# Fitting an antibody to a helix-turn-helix protein

The target was a small helix-turn-helix domain-containing protein from Bacillales. The site was a largely polar surface of helices and adjoining loops, rich in serine and dotted with arginine. The binder was an antibody Fv, made of a heavy variable domain (VH) and a light one (VL). All effects on binding described here, and the structures behind them, were predicted by a model and not measured in a laboratory.

Target sequence: MKLTVKPRLGAVLSKLGWSQSELSRRSGVSQSSISRFDNSERHYDWHVASIMKATGAKYEELFEVKETEEDAE

Starting design: VH: QVQLVQSGAEVKKPGASVKVSCKASGYSITDYETNWVRQATGQGLEWMGWMSANGSETGYAQKFQGRVTMTRNTSISTAYMELSSLRSEDTAVYYCARVIISVDGSDDFRMDVWGQGTTVTVSS VL: QSVLTQPPSVSAAPGQKVTISCSGSSSNIGRGYVYWYQQLPGTAPKLLIYSNNKRPSGIPDRFSGSKSGTSATLGITGLQTGDEADYYCGTSSYDPDLPQVFGGGTKLTVL

A model of the two together, with the target as the first chain:
């Protein structure tokens, strides 16, 4: 069992009608970190927590998590 | 009107540290990122690191991790880059540059204003 | 080794046209915006092109940029001796430890 995770910050912002700069003001996360968020495989915990608090989004709205079964030998 | 003015040339011995200053005028350094780029004689541009506009974050190229520290003093509109444990291969011109953060949601991280450069020479 | 690949040098006569290529990958040029910087001898780099093909105020329209797939091109027409410089492409990376990447640079000689 392997989990794959895809960030969805752009979708969250689109639903809210917020710009990246608006999220930066509300969350305290730098706009540069926000703009890179959906294309990064690494995220600081405080970025995630701050974005969730500012947007009200739940983890599963911010990240698409899928389970993938791998062949076992 | 918008400009970055860097500190003067430095000559250092191996093992020493250097701290380069970069004074901004015509804008607030709390509104823009500051990046640092160096260039050895006859070589290309090498990105060293950045400090975010809101001051919450720094990031350093892996090559410099543990040897570089980027700070600022907003009351005098000045950014700093300190490089320690200097070696001869650190001889270079060191530039600070302002990065425009696009408000249209694009991933545009252009370096639109550069300092004049600070020559650091490391020799025994 | 540069993440972005540029020819080390190009040359042409005054009045001619040159192009300078910049090759990257799907993880940089393929997803991000391309910038071009001009560095005249003994000076700091200067932004020449941003957002693939846009010019800052004060840059003449004989400088142009384009992007296709994982490659970008700087075009310079009506070459002048004052265009003799090093030219660097740049783009964003999504690695927080290397958010800015440069090509190795291209020396333009105007003969």
């Amino acid at each position: 069992m392997k989990l794959t995770v895809k960030p969805r910050l752009g979708a969250v912002l689109s639903k809210l009608g917020w710009s990246q700069s608006e999220l930066s003001r509300r969350s305290g996360v730098s706009q540069s970190s926000i703009s890179r968020f959906d294309n990064s495989e690494r995220h600081y915990d405080w970025h995630v927590a701050s974005i969730m608090k500012a947007t009200g989004a739940k983890y599963e709205e911010l990240f698409e998590v899928k389970e993938t079964e791998e062949d076992a030998e | 009107q918008v400009q970055l003015v860097q500190s003067g040339a430095e000559v250092k011995k191996p093992g020493a540290s250097v701290k380069v200053s970069c004074k901004a005028s015509g804008y607030s350094i709390t509104d823009y990122e500051t990046n640092w780029v160096r260039q050895a004689t006859g070589q290309g541009l090498e990105w060293m690191g950045w400090m975010s506009a809101n001051g919450s974050e720094t990031g350093y190229a892996q090559k410099f991790q543990g040897r570089v520290t980027m700070t600022r003093n907003t009351s005098i509109s000045t950014a700093y880059m300190e490089l320690s444990s200097l070696r001869s291969e650190d001889t270079a011109v060191y530039y600070c540059a302002r990065v425009i953060i696009s408000v249209d949601g694009s991933d545009d991280f252009r370096m639109d204003v550069w300092g004049q450069g600070t020559t650091v020479t490391v020799s025994s | 080794q540069s993440v972005l690949t540029q020819p080390p040098s190009v040359s042409a006569a005054p009045g001619q046209k040159v192009t300078i290529s910049c090759s990257g990958s799907s993880s940089n040029i393929g997803r991000g915006y391309v910038y071009w910087y001009q560095q005249l001898p003994g000076t700091a780099p200067k932004l020449l092109i941003y957002s693939n093909n846009k010019r800052p105020s004060g840059i003449p329209d004989r400088f142009s940029g384009s992007k296709s797939g994982t490659s970008a091109t700087l075009g310079i027409t009506g070459l002048q001796t004052g265009d003799e410089a090093d030219y660097y492409c740049g783009t964003s990376s999504y690695d927080p430890d290397l958010p800015q990447v440069f090509g190795g640079g291209t020396k333009l000689t105007v003969l």

Residues are numbered sequentially along each chain, without an antibody numbering scheme. Each variant was made from, and compared with, the best design so far, called the reference.

## The heavy-chain loops around target S30 and S32

The first variant changed E to M at position 33 of VH, in CDR-H1, and the calculation disfavored it. The glutamate had formed a hydrogen bond with target S32, whereas the methionine variant could not be placed reliably on the target. Methionine is a poor partner for a serine hydroxyl, so losing that bond was a plausible cause.

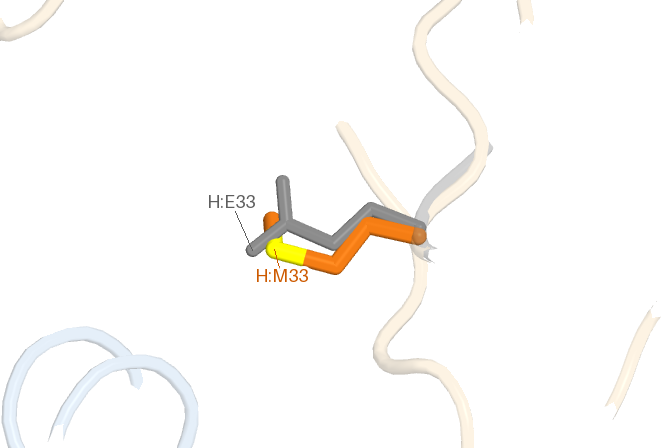
E to M at VH position 33, with the old binder laid onto the new pose, the old side chain gray and the new one orange; target residues, blue in other close-ups, were too distant to draw. These views use one predicted model apiece and draw its polar contacts as dashes; the description keeps to bonds found in a majority of the models.

In CDR-H3, G to S at position 105 of VH left predicted binding about the same. The glycine had only grazed target Q20, and the serine found no consistent partner. With little lost or gained, the starting design remained the reference.

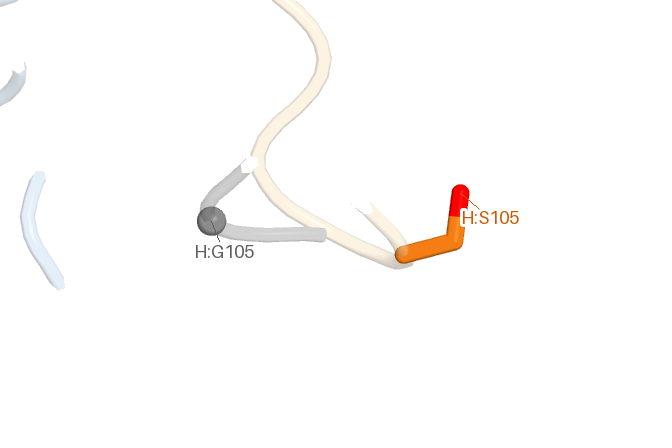
G to S at VH position 105, with the old binder laid onto the new pose and no target residue near enough to draw.

Combining S to Q at position 52 with G to L at position 105, both in VH, gave a predicted loss. VH S52, in CDR-H2, had lightly touched target S30, much as VH G105 had touched target Q20. With both side chains enlarged, the model found no convincing arrangement of the complex. Crowding was a possible reason, but neither mutation could be singled out.

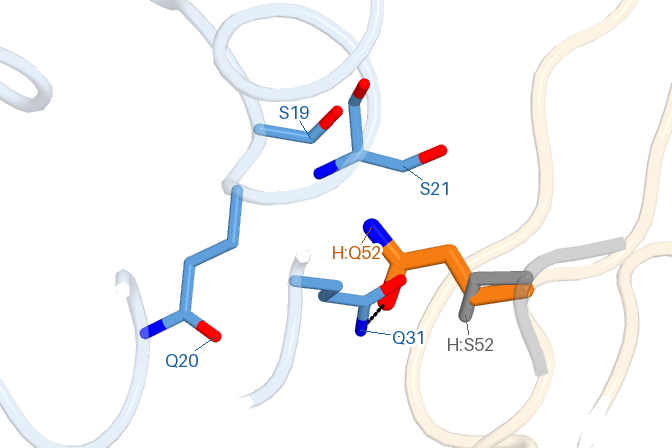
S to Q at VH position 52, with the old binder laid onto the new pose and target S19, Q20, S21 and Q31 shown.

N to L at position 54 of VH, also in CDR-H2, was expected to hurt. The asparagine had hydrogen-bonded to the backbone of target G28 and rested against target S30. Leucine is similar in size but has no polar group, which may have mattered here, although the new pose was too uncertain to interpret.

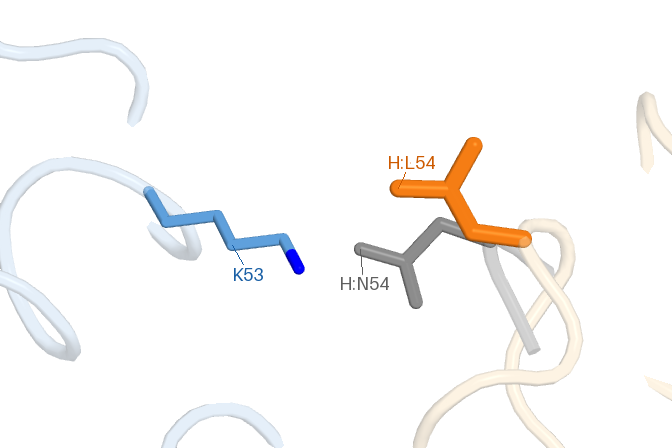
N to L at VH position 54, with the old binder laid onto the new pose and target K53 shown.

## CDR-H3 and the helix beginning at target Q20

The next variant paired V to D at position 103 with G to S at position 105, both in VH, for a large predicted gain. The valine had merely brushed target Q31. The aspartate hydrogen-bonded to the side chains of target S19, S21 and Q31 and to the backbone of target Q20 and S21. The backbone of VH S105 also bonded to target Q20.

Nearby, the backbone of VH I101 gained a hydrogen bond to target Q31, and VH S106 gained one to the backbone of target S35. VH W50 came to rest on target S30, while VH N54 lost its packing there.

The first turn of a helix exposes backbone NH groups, and a short, negatively charged side chain is well suited to capping them. Since the serine had made little difference alone, the aspartate probably drove the gain, though the two may have cooperated. Both were carried forward in the new reference.

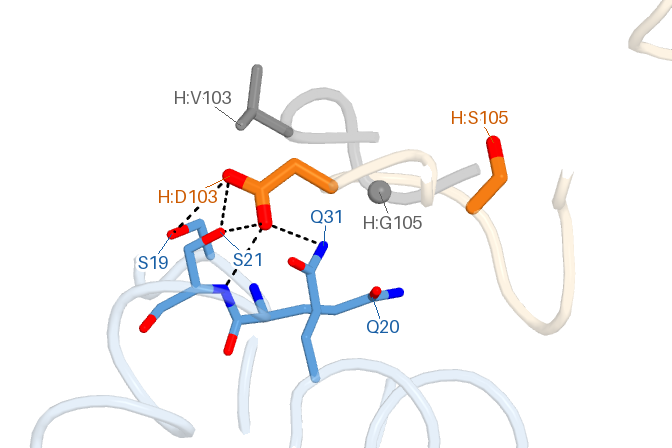
V to D at VH position 103 and G to S at VH position 105, with target S19, Q20, S21 and Q31.

## The rim: CDR-H2 and CDR-L1

On this background, N to L at position 54 of VH made the design less likely to bind, by the model. The hydrogen bond to the backbone of target G28 gave way to glancing contacts with target S24 and G28. VH D103 also lost its bond to target S19, although VL R31 gained a salt bridge with target E41. Both leucine variants suggested that this polar edge had little to offer a hydrophobic side chain.

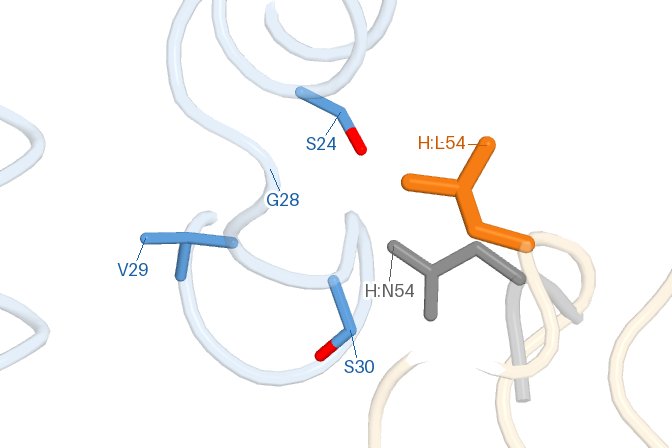
N to L at VH position 54, with target S24, G28, V29 and S30.

In CDR-L1, R to Y at position 31 of VL was strongly disfavored by the calculation. The arginine had scarcely reached target N39, and the tyrosine packed against it. However, VL Y94 lost its packing with target S40 and E41, and VH D103 lost its bond to target S19. The ring may have disturbed the fit of the neighboring loop, or the positive charge may have been useful near acidic target residues. Closer contact at the mutated position did not mean a better interface overall.

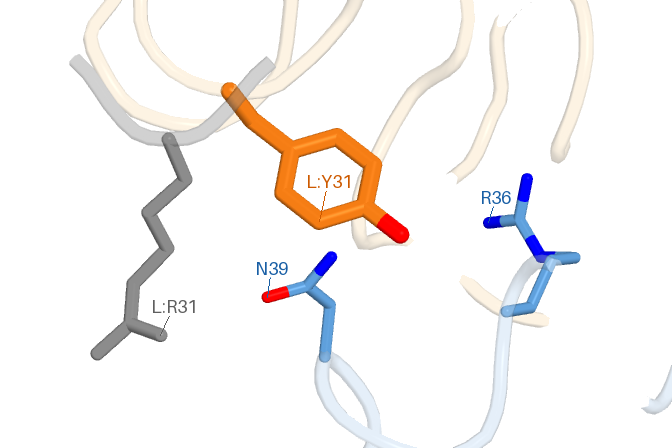
R to Y at VL position 31, with target R36 and N39.

## The contacts at target H47 and R42

E to Y at position 57 of VH, in CDR-H2, brought a large predicted loss. The glutamate had hydrogen-bonded to target S30, S33 and H47 and to the backbone of target S30, while lying against target S30, W46 and H47. No dependable pose emerged with tyrosine. A bulky ring with a single hydroxyl probably could not replace a carboxylate that accepted bonds from several directions.

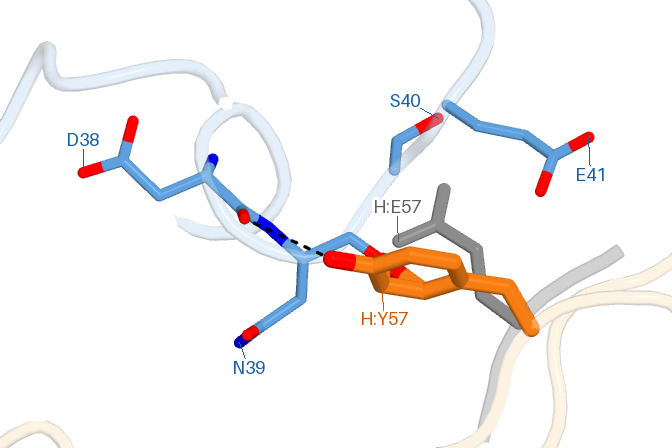
E to Y at VH position 57, with the old binder laid onto the new pose and target D38, N39, S40 and E41 shown.

Together, E to D at position 57 of VH and P to E at position 96 of VL were expected to hurt badly. VL P96, in CDR-L3, had leaned on target R42, and neither new residue could be placed with confidence. Aspartate kept the charge of VH E57 but may have been too short for its hydrogen bonds, while removing proline may have loosened the light-chain loop. The variant could not separate these effects.

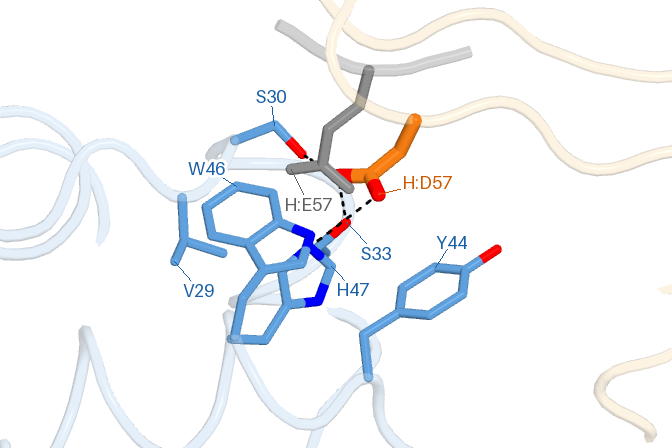
E to D at VH position 57, with target S30, S33, W46 and H47 among the residues shown.

## CDR-H3 along target S21 and Q31

A variant with D to S at position 103 of VH and P to K at position 96 of VL was far less likely to bind, by the model. It removed both the carboxylate at the start of the target helix and the proline against target R42, and its pose was unresolved. Serine lacks the charge that suits a helix start, and lysine could have been repelled by the target arginine. Either or both might have been responsible.

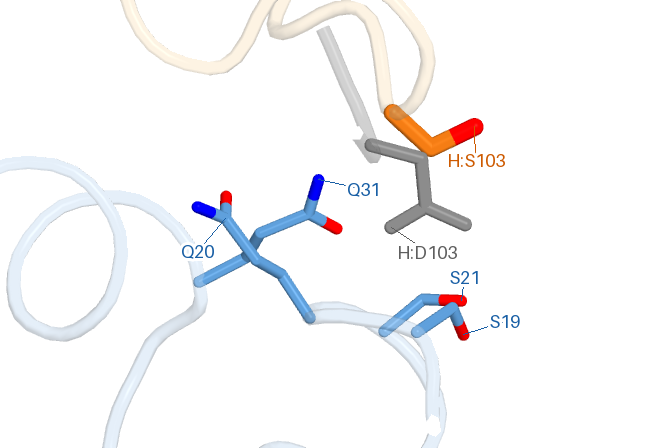
D to S at VH position 103, with target S19, Q20, S21 and Q31.

On its own, D to N at position 103 of VH gave a predicted loss. Asparagine kept hydrogen bonds to target Q31 and the backbone of target S21, but not those to the target's S19 and S21 side chains or Q20 backbone. The backbone bonds from VH S105 to target Q20 and between VH D107 and target S35 also went, as did the packing of VL Y94 on target E41.

Asparagine has almost the same shape as aspartate, but it is neutral and trades an accepting oxygen for a donating NH2 group. The comparison suggested that the carboxylate itself mattered.

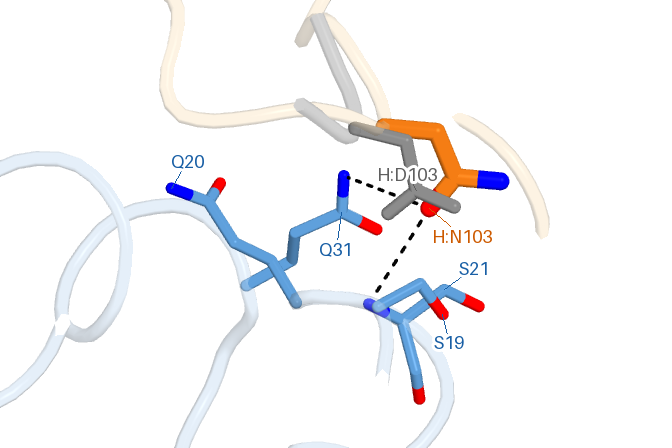
D to N at VH position 103, with target S19, Q20, S21 and Q31.

Changing I to Q at position 101 of VH was disfavored by the calculation. Glutamine still lay against target Q31 and S32, but the backbone bond to target Q31 passed from this position to VH S102. Further along the loop, VH D103, S105 and S106 lost bonds to target Q31, Q20 and S35, respectively, while VL Y94 gained packing on target R36. The stiffer, branched isoleucine may have helped hold CDR-H3 in position.

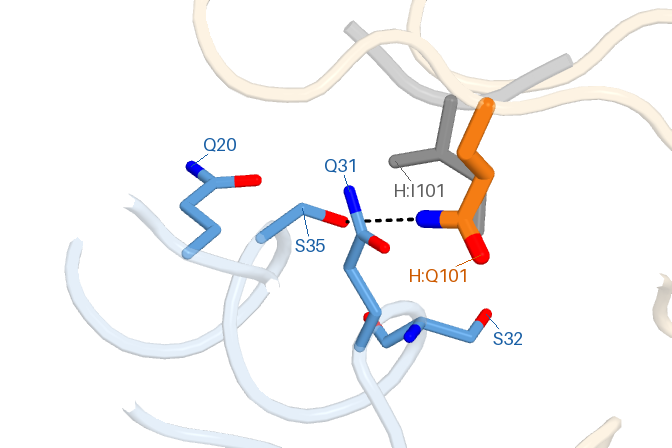
I to Q at VH position 101, with target Q20, Q31, S32 and S35.

With D to H at position 103 and S to L at position 105, both in VH, the predicted loss was large. The old residues had hydrogen-bonded around target Q20, and the model could not settle on a pose for their replacements. Both were bulkier and neither was negatively charged, which probably suited the helix start poorly, though their separate contributions were unknown.

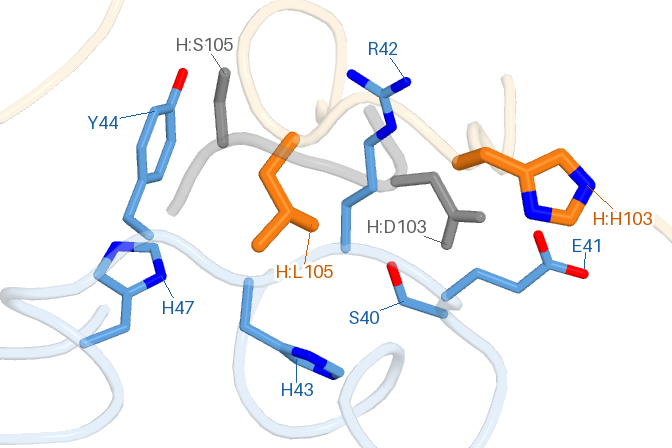
D to H at VH position 103 and S to L at VH position 105, with the old binder laid onto the new pose and target S40 through Y44 and H47 shown.

## CDR-H2 and CDR-H3 along the target's S30 to N39 stretch

S to G at position 56 of VH, in CDR-H2, was expected to hurt. The serine had only skimmed target G28 and S30, and glycine made no lasting contact. Elsewhere, VH S52 packed against target S30 and VL R31 formed a salt bridge with target E41, which lost its packing with VL Y94. These contacts did not clearly explain the result, though glycine may have made the loop too flexible beside VH E57.

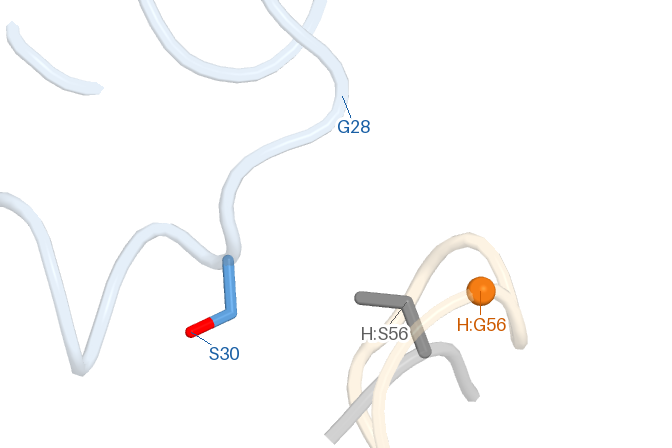
S to G at VH position 56, with target G28 and S30.

Next door, E to T at position 57 of VH left the design much less likely to bind, by the model. The glutamate's bonds to target S30, S33 and H47 were replaced by no trustworthy pose. Threonine is short and neutral, and together with the tyrosine and aspartate variants, it suggested that this position needed both reach and a carboxylate.

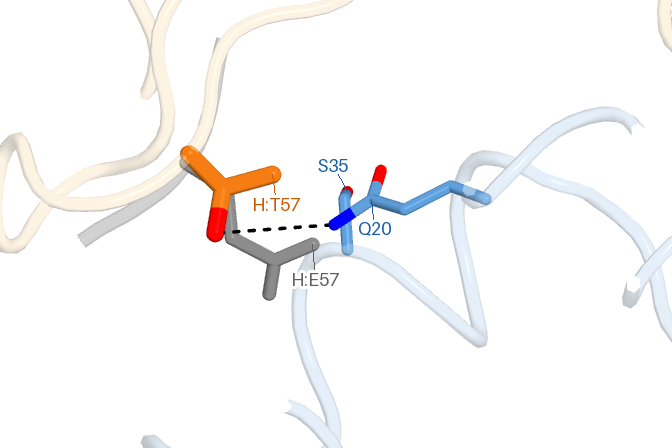
E to T at VH position 57, with the old binder laid onto the new pose and target Q20 and S35 shown.

In CDR-H3, D to T at position 107 of VH was favored by the calculation and became part of the reference. The aspartate had bonded to target S35 through its backbone, packed against target R36 and hydrogen-bonded to target N39. Threonine kept only a faint contact with target S35. Other residues took over, with VH E33 forming a salt bridge to target R36 and VL R31 a hydrogen bond to target N39.

In exchange, VH W50 lost its packing on target S30, VH N54 its bond to target G28, and VH I101 its backbone bond to target Q31. One reading was that the aspartate had occupied target side chains that were better paired elsewhere.

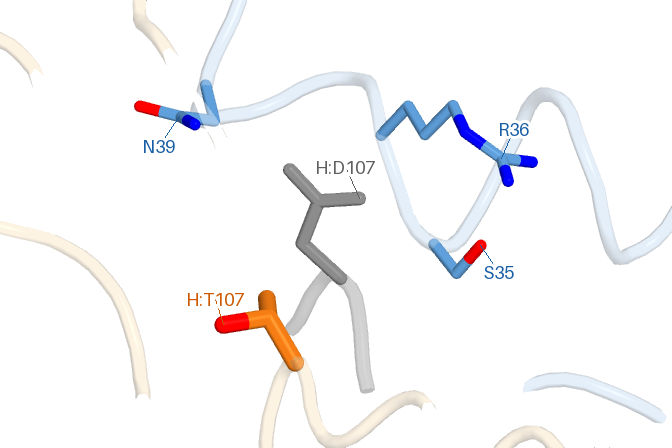
D to T at VH position 107, with target S35, R36 and N39.

N to D at position 54 of VH was expected to help, and it too was carried forward. Both residues made only marginal contact with target S30, so direct contacts did not explain the gain. Unlike leucine, aspartate kept this CDR-H2 position polar, and it may have improved the loop's shape or its longer-range electrostatics.

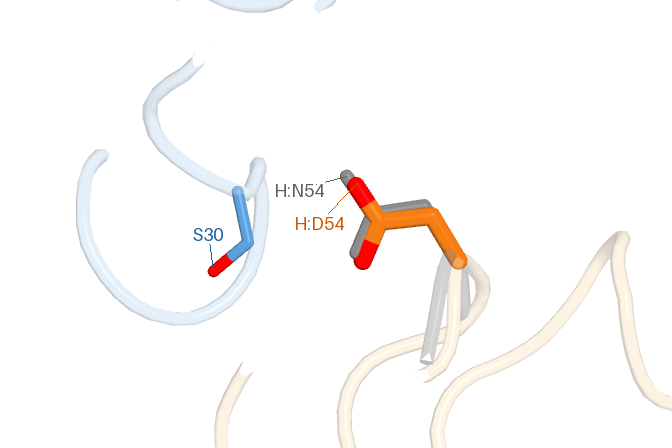
N to D at VH position 54, with target S30.

## The whole interface

That variant was the best overall and, by the model, far more likely to bind than the start, although its interface was predicted with only moderate confidence. It carried four mutations, all in VH: N to D at position 54, V to D at position 103, G to S at position 105 and D to T at position 107.

Final design: VH: QVQLVQSGAEVKKPGASVKVSCKASGYSITDYETNWVRQATGQGLEWMGWMSADGSETGYAQKFQGRVTMTRNTSISTAYMELSSLRSEDTAVYYCARVIISDDSSTDFRMDVWGQGTTVTVSS VL: QSVLTQPPSVSAAPGQKVTISCSGSSSNIGRGYVYWYQQLPGTAPKLLIYSNNKRPSGIPDRFSGSKSGTSATLGITGLQTGDEADYYCGTSSYDPDLPQVFGGGTKLTVL

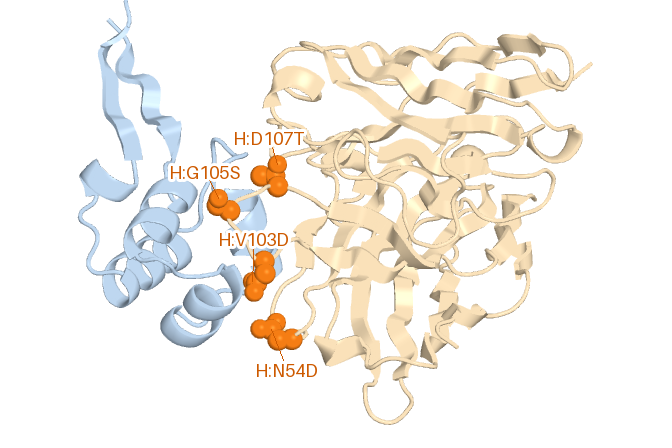
The final complex, with the target pale blue, the binder pale orange and the side chains that differ from the start shown as orange spheres.

The predictions favored precisely placed carboxylates. Glutamate at VH 57 reached target S30, S33 and H47, aspartate at VH 103 engaged the helix start at target Q20 and S21, and glutamate at VH 33 linked target S32 and R36. Hydrophobic side chains supplied the packing between them, with VH I101 against target Q31, VH W50 against target S32 and R36, and VH F109 against target S35 and R36.

On the light chain, the predictions favored arginine over tyrosine at VL 31, where it bonded to target N39 and the backbone of target D38. VL S93 and Y94 followed the target loop from N39 to E41, while VL P96 packed against target R42 and VL D97 formed a salt bridge with it. VH W50 and F109 and VL S93, Y94 and D97 were never varied, and VL P96 changed only alongside other mutations, so their roles rested mainly on modelled contacts.

At the edges, the calculation preferred small polar residues, with aspartate at VH 54, serine at VH 56 and threonine at VH 107, the last a reminder that negative charge was not favored everywhere. It disfavored leucine at VH 54, glycine at VH 56, glutamine at VH 101 and every tested replacement of the carboxylates at VH 33, 57 and 103.